Target, inosose dehydratase from Enterobacteriaceae (the sequence may be one domain of it): MRSWSGFCLTPMTTSGLAFDTGHAFVAGVEIPRVLHKYGHRIHHLHLKDVRPQVLGRLYRENLSFNEAVRAGLFTIPGDGCIDYAPILDFVRDSDYRGWLIIEAEQDPAMAPPLATASRAYAWLAHHLSSPSSSEEYAS
Starting antibody Fv, heavy chain (HC) then light chain (LC), each numbered sequentially: VH: EVQLVESGGGLVQPGGSLRLSCAASGYTFSLQYMHWVRQAPGKGLEWIGGIDPSDGDTIFSPKFKGRFTISADTSKNTAYLQMNSLRAEDTAVYYCARNVGGWGFAYWGQGTLVTVSS VL: DIQMTQSPSSLSASVGDRVTITCRASSSRPYSALHWYQQKPGKAPKLLIYSTSYLESGVPSRFSGSRSGTDFTLTISSLQPEDFATYYCQQMYYLTTFGQGTKVEIK

Computed backbone of the complex, before any changes:
Amino acid sequence: MRSWSGFCLTPMTTSGLAFDTGHAFVAGVEIPRVLHKYGHRIHHLHLKDVRPQVLGRLYRENLSFNEAVRAGLFTIPGDGCIDYAPILDFVRDSDYRGWLIIEAEQDPAMAPPLATASRAYAWLAHHLSSPSSSEEYAS
Amino acid sequence: EVQLVESGGGLVQPGGSLRLSCAASGYTFSLQYMHWVRQAPGKGLEWIGGIDPSDGDTIFSPKFKGRFTISADTSKNTAYLQMNSLRAEDTAVYYCARNVGGWGFAYWGQGTLVTVSS
Amino acid sequence: DIQMTQSPSSLSASVGDRVTITCRASSSRPYSALHWYQQKPGKAPKLLIYSTSYLESGVPSRFSGSRSGTDFTLTISSLQPEDFATYYCQQMYYLTTFGQGTKVEIK
């Protein structure tokens, strides 16, 4: 039996952790609790979002994880159903000095890498340069 | 199919103790948070706390911190709510509920009634 | 922690009416996803809407959720007889809290 921590929270160094928001969401992890509990140790944040329709198929249709990824399970931040407010608040309001890695794991034919990465970067830069607020995230 | 079944409710005198169980099936128990929620007769839902079964870490509503204990036994796919020094206001239906990521509590048991009579 | 003030506490409506229920968060930040539940007498709550606006599987499209600032709204576009129930919002930032509930009764 595997724990959820190995799926979404992995050692990078003896003192640092990588945290993957998309893997965490798929695993049923309560992201704000992980950020509270392990935030001081996180050096790499892998920023993904999740399409709930594909996630539902993963749980109901005996779809493998890799099949779900190919079907578009992951997307860039803001395009899915993850509540990014706690993640953005963690980055802005904590002493986070680690990496922010935009990693959507999408089919390049359906999500051209350069255009997609540029759009994701713009979304992230916009929300991180603004005061933390639920109105900004919701709009 | 995912099932959550609460048990262990019943009549208890004030000052007494009771342990509730939540037996889970149909998913990998250790991978998802289990929560306890209660509802006094005619009242609203009240979150008690939750547990991460993978490492036993718990979180509580400030109202219940120190009053109740939550534990899990992954070999039995079961979470527990230990209640001590029970009072009349603890009379309620007690539910367990599973959080599915950011989807909230998608799965609930049918509840077990605890009656604390004076 | 974040408190959710749900309004109204009860309402009476006729079949076919548009019904709106509001939950207001006590803090603009930080907060987590907000979810809506329906509960009928003697039954466990049932998840209707998760993450503000996404319908749970099997939930009729007459239910919708939205947000404006710290106000979250559940709307039933055309009330049906099976919709008479109590509705709760729930936030999940670090701690989770439920609104106090809104009972929807037939007029």

Structures and binding changes alike were computed, by a model that scores predicted interfaces; nothing was measured in a laboratory.

## HC I59D with LC R29F

The first candidate carried two substitutions, I59D in HC CDR-H2 and R29F in LC CDR-L1. Predicted binding was far weaker, so the starting design remained the baseline. There, HC Ile59 packed against the target's Arg33, while LC Arg29 formed salt bridges with the target's Asp89 and Asp93. The model gave no reliable placement for either new side chain. Phenylalanine has no charge to offer those two acids, which may have contributed, but the pair was never separated.

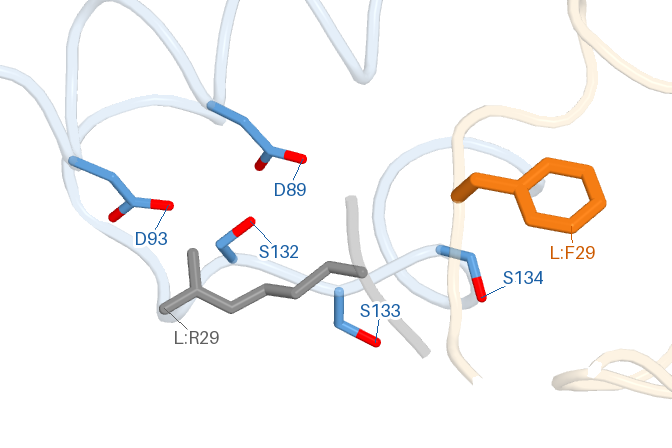
LC R29F laid onto the earlier design's pose, near the target's Asp89 and Asp93; the old side chain is gray, the new one orange and the target's residues blue. In every panel, a dashed line is a polar contact in that particular model; the text follows the consensus of the predictions, so the two can differ.

## HC L31E with LC M92E

This candidate placed a glutamate in each chain: L31E in CDR-H1 and M92E in CDR-L3. It was expected to be a much weaker binder, and the baseline stood. HC Leu31 had packed on the target's Trp4, and LC Met92 had only grazed the target's Glu30 and Arg33. Neither glutamate was placed with confidence. At LC position 92, a second negative charge close to the target's Glu30 could have been unfavorable, though this is an inference and HC L31E may have mattered as much.

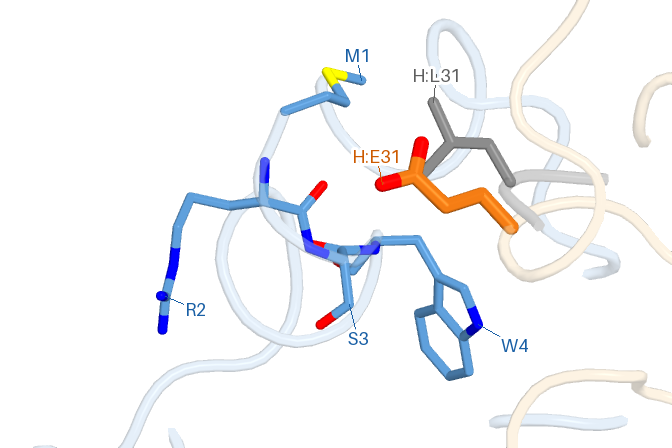
HC L31E beside the target's Met1, Arg2, Ser3 and Trp4.

## HC G102Y with LC Y50K

Here G102Y added a large side chain in CDR-H3, and Y50K exchanged an aromatic residue for a charged one at a light-chain framework position. Computed binding went down sharply; neither substitution was kept. HC Gly102 had made only slight contact with the target's Phe25, whereas LC Tyr50 had packed on the target's Pro52. No trustworthy arrangement emerged for the replacements. Lysine lacks the aromatic face that tyrosine had offered to that proline, a plausible part of the loss, but the result belongs to the pair.

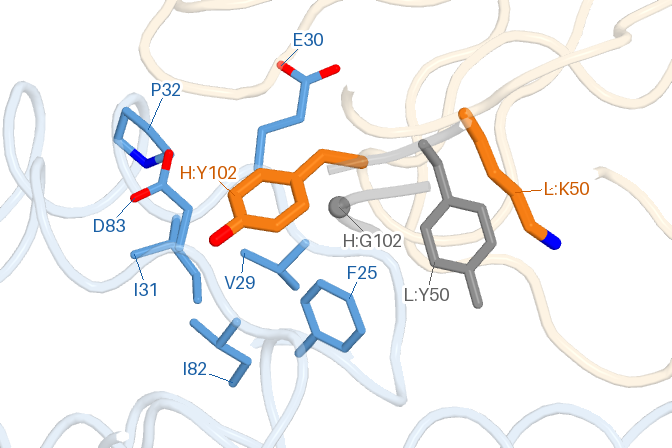
HC G102Y and LC Y50K, with target residues including Phe25, Pro32 and Asp83.

## HC Q32F

A single substitution in CDR-H1, Q32F, replaced a polar side chain with an aromatic one. By the score the candidate was inferior to the baseline, which therefore kept Gln32. That glutamine had packed on the target's Gly28. Phenylalanine held this contact and added the target's Ala27, so the interface looked slightly fuller at this point. The contacts do not explain the weaker prediction; they show only that more apolar contact here did not bring a better score.

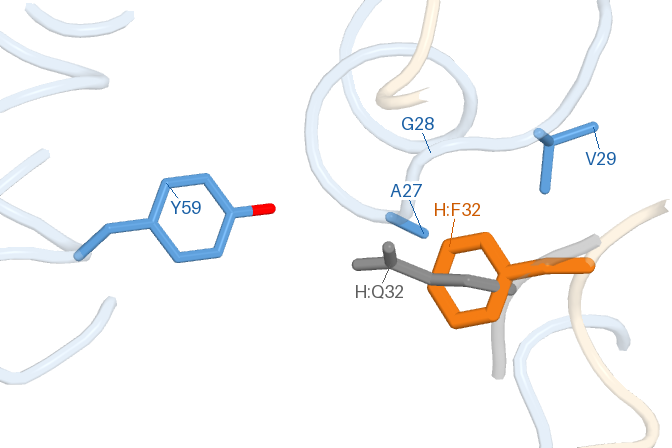
HC Q32F beside the target's Ala27, Gly28, Val29 and Tyr59.

## HC D57Y

In CDR-H2, D57Y exchanged an acid for a large aromatic residue. Predicted binding was about the same, and the baseline retained Asp57. The aspartate had both packed on the target's Lys37 and formed a salt bridge with it; the tyrosine kept only the packing. Elsewhere, LC Arg29 lost its salt bridges with the target's Asp89 and Asp93, while LC Ile2 packed on the target's Tyr137 and LC Ser27 contacted the target's Glu136. Tyrosine's broad surface against Lys37 may have offset the missing charge.

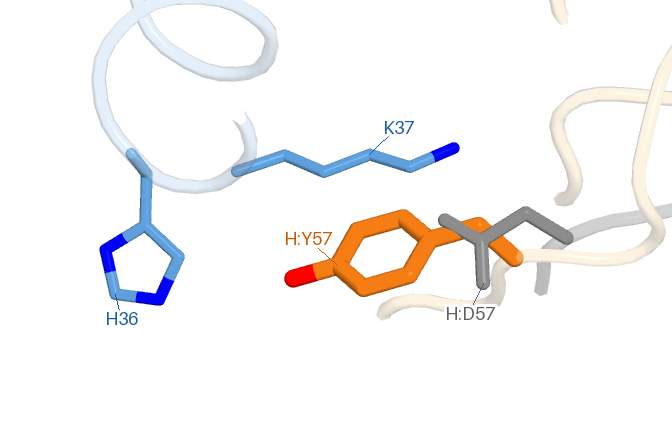
HC D57Y near the target's His36 and Lys37.

## HC G102L with LC S57T

The next candidate returned to HC position 102, now with leucine (G102L), and added S57T in CDR-L2. It was expected to hurt binding badly, and the baseline was unchanged. Before the change, HC Gly102 had lightly touched the target's Phe25 and LC Ser57 had lightly touched the target's Arg60. Neither new residue had a dependable position in the model. Glycine is the smallest residue, so any side chain at HC 102 adds bulk, and crowding is a reasonable suspicion. The accompanying S57T prevents a firm assignment.

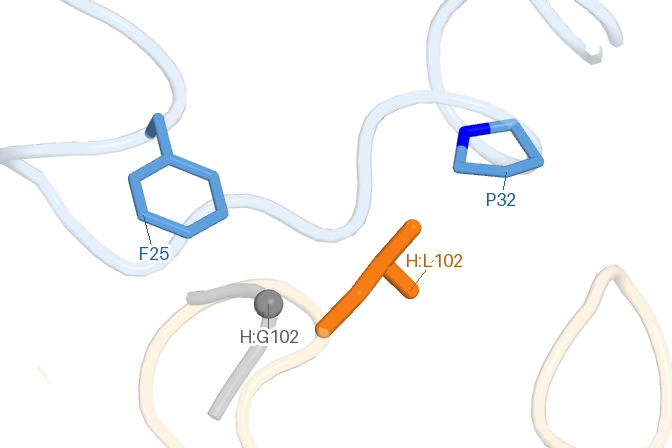
HC G102L with the target's Phe25 and Pro32.

## LC S51D with LC Y94S

Both substitutions lay in the light chain: S51D in CDR-L2 and Y94S in CDR-L3. The candidate was far inferior by the score and was set aside. In the baseline, the side chain of LC Ser51 hydrogen-bonded to the backbone of the target's Cys81. LC Tyr94 packed on the target's His36 and hydrogen-bonded to it, and its backbone also bonded to the target's Arg33. The model could not settle the new contacts. Serine is much smaller than tyrosine and aromatic packing on His36 would be lost, which may account for some of the drop.

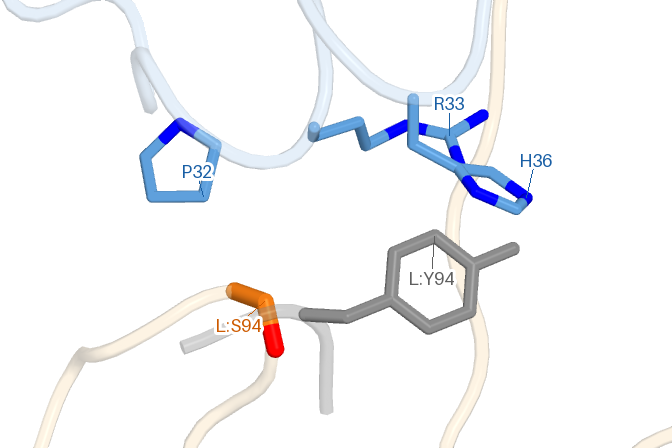
LC Y94S near the target's Pro32, Arg33 and His36.

## HC D57N

HC position 57 came up again, this time alone and with asparagine: D57N. Predicted binding was far weaker, and Asp57 stayed in the baseline. The replacement is close in size to aspartate but uncharged, so it could not maintain the salt bridge with the target's Lys37, and no confident new contact was modelled. Set beside D57Y, which was also uncharged yet held level, the result suggests that this position needed either the negative charge or a large surface against the lysine. Asparagine supplied neither.

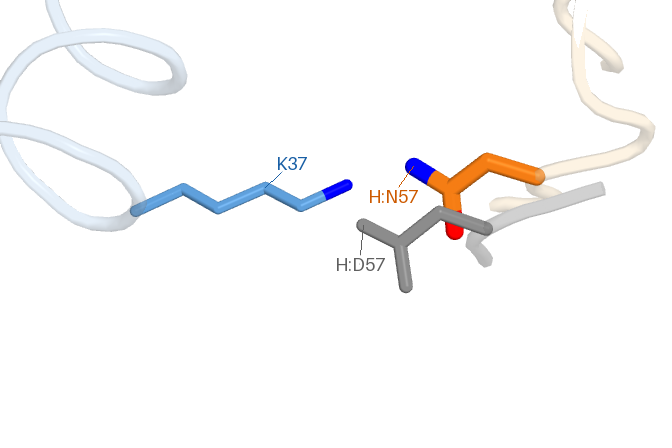
HC D57N beside the target's Lys37.

## HC S30L with LC S32L

Two serines became leucines, S30L in CDR-H1 and S32L in CDR-L1. Computed binding went down, and both serines were retained. HC Ser30 had made no steady contact; Leu30 merely skimmed the target's Met1 and Ser3. LC Ser32 had lightly touched the target's Asp83, and Leu32 added an equally light touch on Ala85. LC Tyr31 gained contacts with the target's Leu88, Trp123 and His127, but LC Arg29 lost its salt bridge with Asp93. That lost charge pairing may have outweighed the gains, although the contacts do not settle the matter.

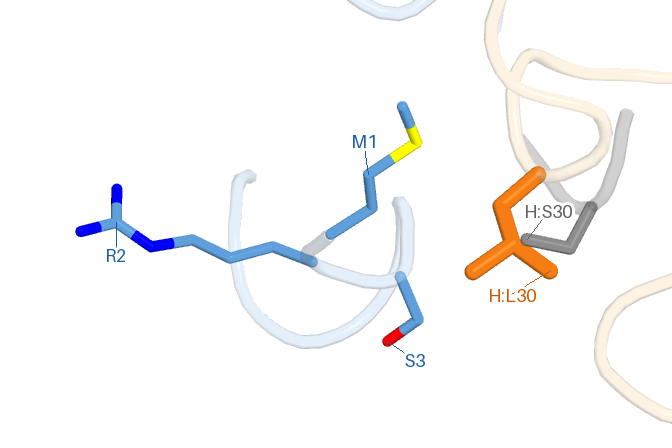
HC S30L near the target's Met1, Arg2 and Ser3.

## HC L31K with LC A33K

This candidate introduced two lysines, L31K in CDR-H1 and A33K in CDR-L1. Predicted binding was stronger, and both substitutions were carried forward in a new baseline. HC Lys31 still packed on the target's Trp4, as leucine had. LC Ala33 had packed on the target's Asp83 and bonded to it through its backbone; Lys33 kept both contacts, reached the backbone of Gly80 with its side chain, and packed on Cys81 and Ile82 as well.

The binder also shifted on the target. HC Tyr33 gained packing on Val29, and the backbone of HC Asp57 bonded to Arg33, while HC Gln32 left Gly28 and LC Arg29 lost its salt bridge with Asp93. Lysine's length at LC 33 probably helped, but this candidate alone could not divide the gain between the two chains.

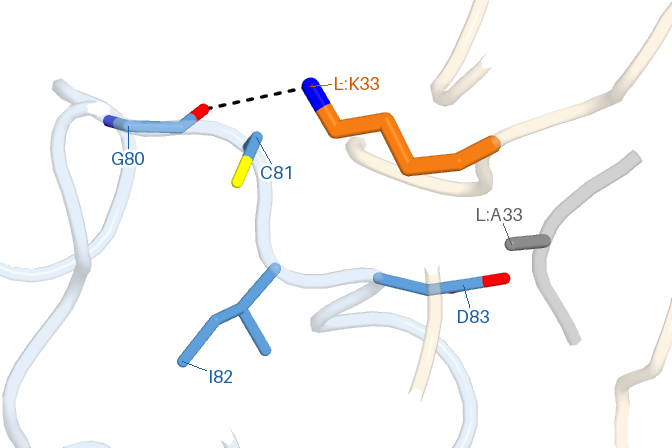
LC A33K among the target's Gly80, Cys81, Ile82 and Asp83.

## HC D52M

Made on the two-lysine baseline, D52M replaced an acid in CDR-H2 with an apolar residue. The candidate was inferior by the score, and Asp52 was kept. In this baseline Asp52 only lightly touched the target's Met1 and Arg33; Met52 lightly touched Ala27 and Val29 instead. The pose moved, HC Gln32 and HC Gly101 gained hydrogen bonds to the target's Tyr59, and HC Asp55 lost its salt bridge with Lys37. Removing a negative charge from a region containing the target's Arg33 and Lys37 may have been costly.

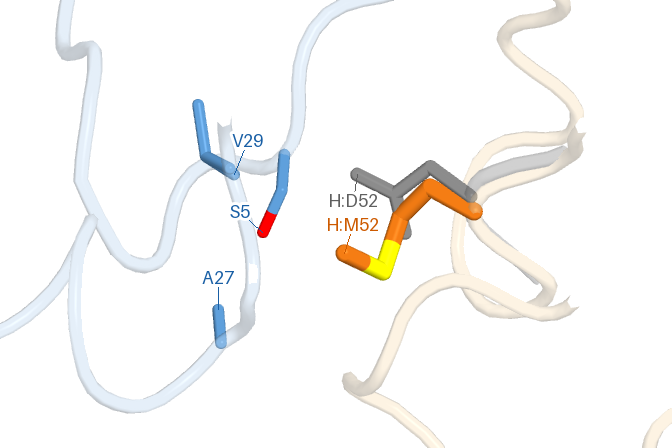
HC D52M, with the old binder laid onto the new pose, near the target's Ser5, Ala27 and Val29.

## HC V100W

In CDR-H3, V100W replaced a modest apolar residue with the largest aromatic one. It was expected to help: predicted binding was stronger, and Trp100 joined the two lysines in the baseline. Val100 had only brushed the target's Gly28 and Tyr59. Trp100 packed on both and also on Val26, Ala27 and Leu55. HC Asn99 gave up its packing on the target's Glu30. As a single substitution, this gain could be assigned to position 100, and the larger apolar surface against a mostly apolar patch is the likely reason.

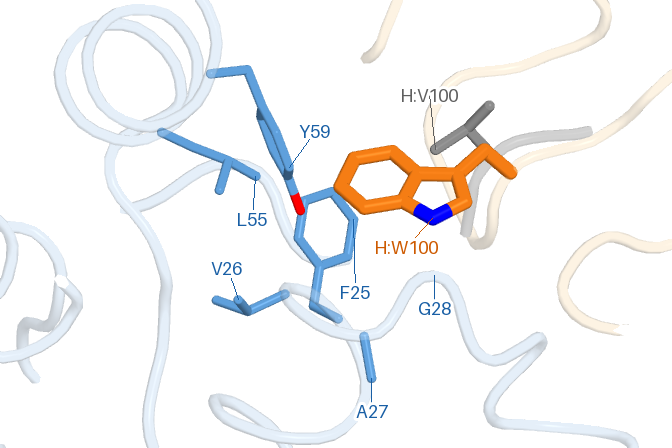
HC V100W against target residues including Val26, Ala27, Leu55 and Tyr59.

## LC K33S

K33S replaced the recently introduced light-chain lysine with a short polar residue. Computed binding went down by a wide margin, so Lys33 stayed. Serine still bonded to the target's Asp83, through both its backbone and its side chain, and packed on it. What disappeared was the bond to the backbone of Gly80 and the packing on Cys81 and Ile82. At a distance, HC Trp100 also lost the target's Val26 and Leu55. Serine was probably too short to replace the lysine's reach, and contact with Asp83 was not enough by itself.

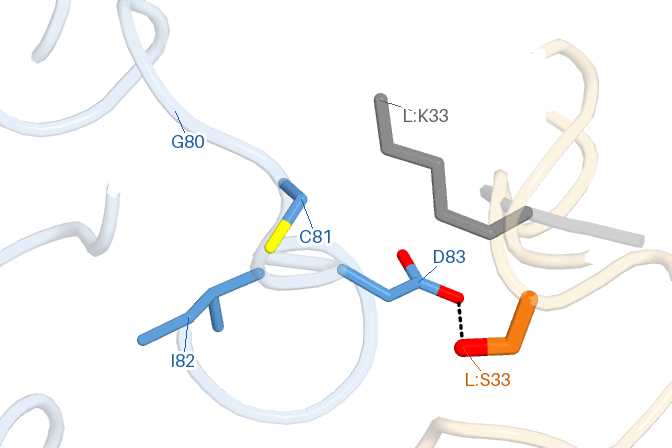
LC K33S among the target's Gly80, Cys81, Ile82 and Asp83.

## HC N99H with LC S51N

This pair consisted of N99H in CDR-H3 and S51N in CDR-L2. It was expected to be a far weaker binder, and the baseline did not change. HC Asn99 had hydrogen-bonded to the target's Glu30; the side chain of LC Ser51 had bonded to the backbone of Cys81 and packed on that residue. No reliable contacts were modelled for histidine or asparagine. Both replacements are polar, so polarity alone was evidently insufficient, but nothing shows which one did the damage.

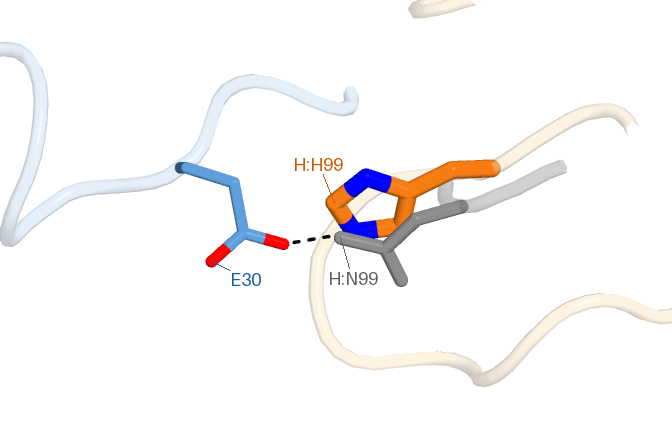
HC N99H near the target's Glu30.

## HC K31D with LC P30V

K31D reversed the charge at the end of CDR-H1, and P30V altered CDR-L1. The score put this candidate far below the baseline, which kept Lys31 and Pro30. By this stage HC Lys31 made no steady contact with the target, whereas LC Pro30 packed on the target's His127. Neither new residue was placed confidently. The contacts do not explain the size of the loss, and the two substitutions cannot be told apart.

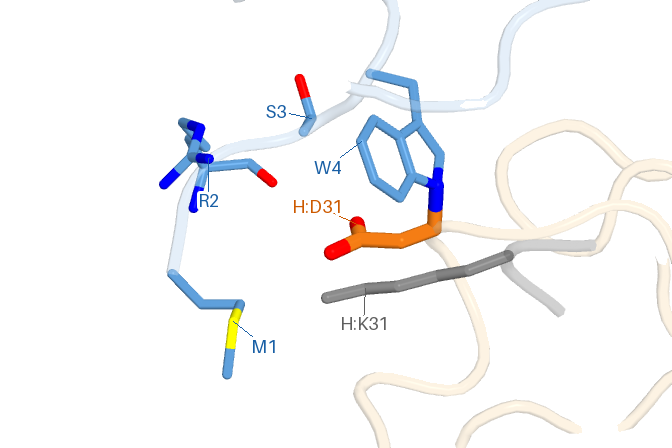
HC K31D near the target's Met1, Arg2, Ser3 and Trp4.

## HC W103Y

One aromatic residue replaced another in CDR-H3 with W103Y. Predicted binding was weaker, and Trp103 was retained. Both side chains packed on the target's Phe25 and Leu55, so the main contacts survived. HC Asp52 even gained a salt bridge with Lys37, but HC Tyr33 lost its bond to the backbone of Glu30, and HC Trp100 lost Val26 and Ala27. Tyrosine's smaller ring system probably filled the apolar site less well.

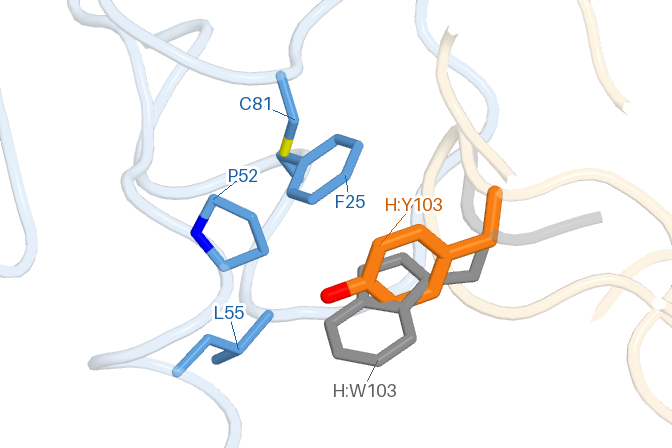
HC W103Y near the target's Phe25, Pro52, Leu55 and Cys81.

## LC K33P

The last candidate, K33P, put proline in place of the CDR-L1 lysine. It was expected to hurt binding severely, and it was not adopted. Lys33 had bonded to the backbone of Gly80 with its side chain and to Asp83 with its own backbone, while packing on Cys81, Ile82 and Asp83. No dependable contacts were modelled for the proline. Proline has no long, charged side chain to reach Gly80, which agrees with the loss seen for serine.

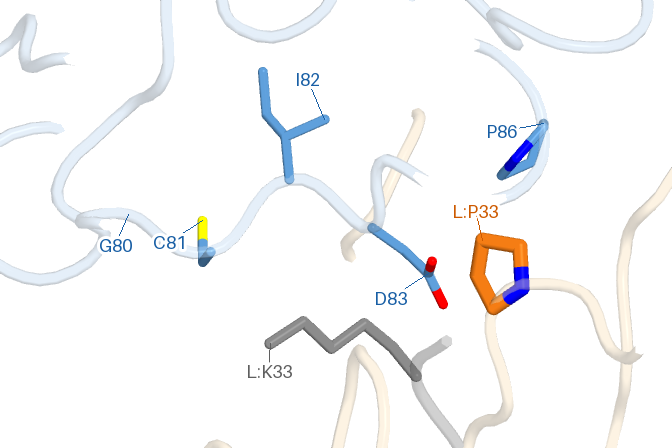
LC K33P near target residues including Gly80, Cys81, Ile82 and Asp83.

## What this target wants from a binder

The best design overall was the V100W candidate, which differed from the start by HC L31K, HC V100W and LC A33K. Its predicted binding was far stronger than the starting design's, and its modelled interface was moderately confident.

Final design, heavy chain then light chain: VH: EVQLVESGGGLVQPGGSLRLSCAASGYTFSKQYMHWVRQAPGKGLEWIGGIDPSDGDTIFSPKFKGRFTISADTSKNTAYLQMNSLRAEDTAVYYCARNWGGWGFAYWGQGTLVTVSS VL: DIQMTQSPSSLSASVGDRVTITCRASSSRPYSKLHWYQQKPGKAPKLLIYSTSYLESGVPSRFSGSRSGTDFTLTISSLQPEDFATYYCQQMYYLTTFGQGTKVEIK

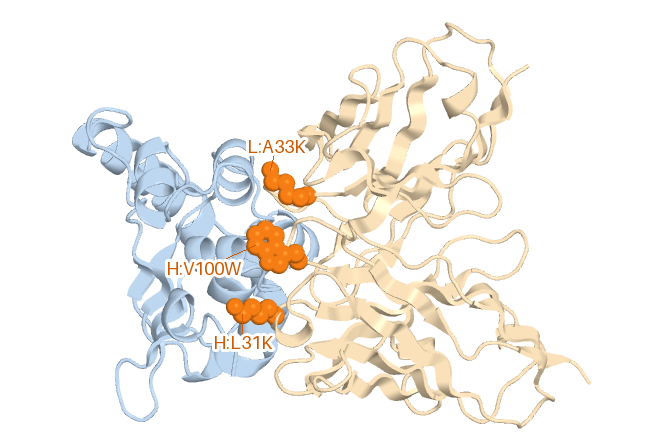
The whole final complex, with the target pale blue, the binder pale orange and the side chains that differ from the start shown as orange spheres.

The predictions favored large aromatic residues at HC 100 and 103, facing the target's apolar patch around Phe25, Val26, Ala27 and Leu55. Tryptophan was superior to valine at the first and to tyrosine at the second. More apolar surface was not a general remedy, however: HC Q32F and HC D52M were both predicted to weaken binding.

At LC 33 they favored a long lysine that could reach the backbone of the target's Gly80 and pack along Cys81 and Ile82. Serine and proline, each tested alone, were much inferior. At HC 57, facing the target's Lys37, aspartate served well, tyrosine was equivalent and asparagine was poor.

Other lessons are less certain because substitutions came in pairs. Both side chains added at HC Gly102 accompanied large losses, so keeping glycine there seems prudent. Acids at HC 31 also fared badly, while lysine appeared in the improved pair. Changes to LC Ser51, LC Tyr94, LC Tyr50 and LC Arg29 all coincided with large predicted losses, which favors leaving those contacts with Cys81, His36, Pro52 and the acidic Asp89 alone until each is tested singly.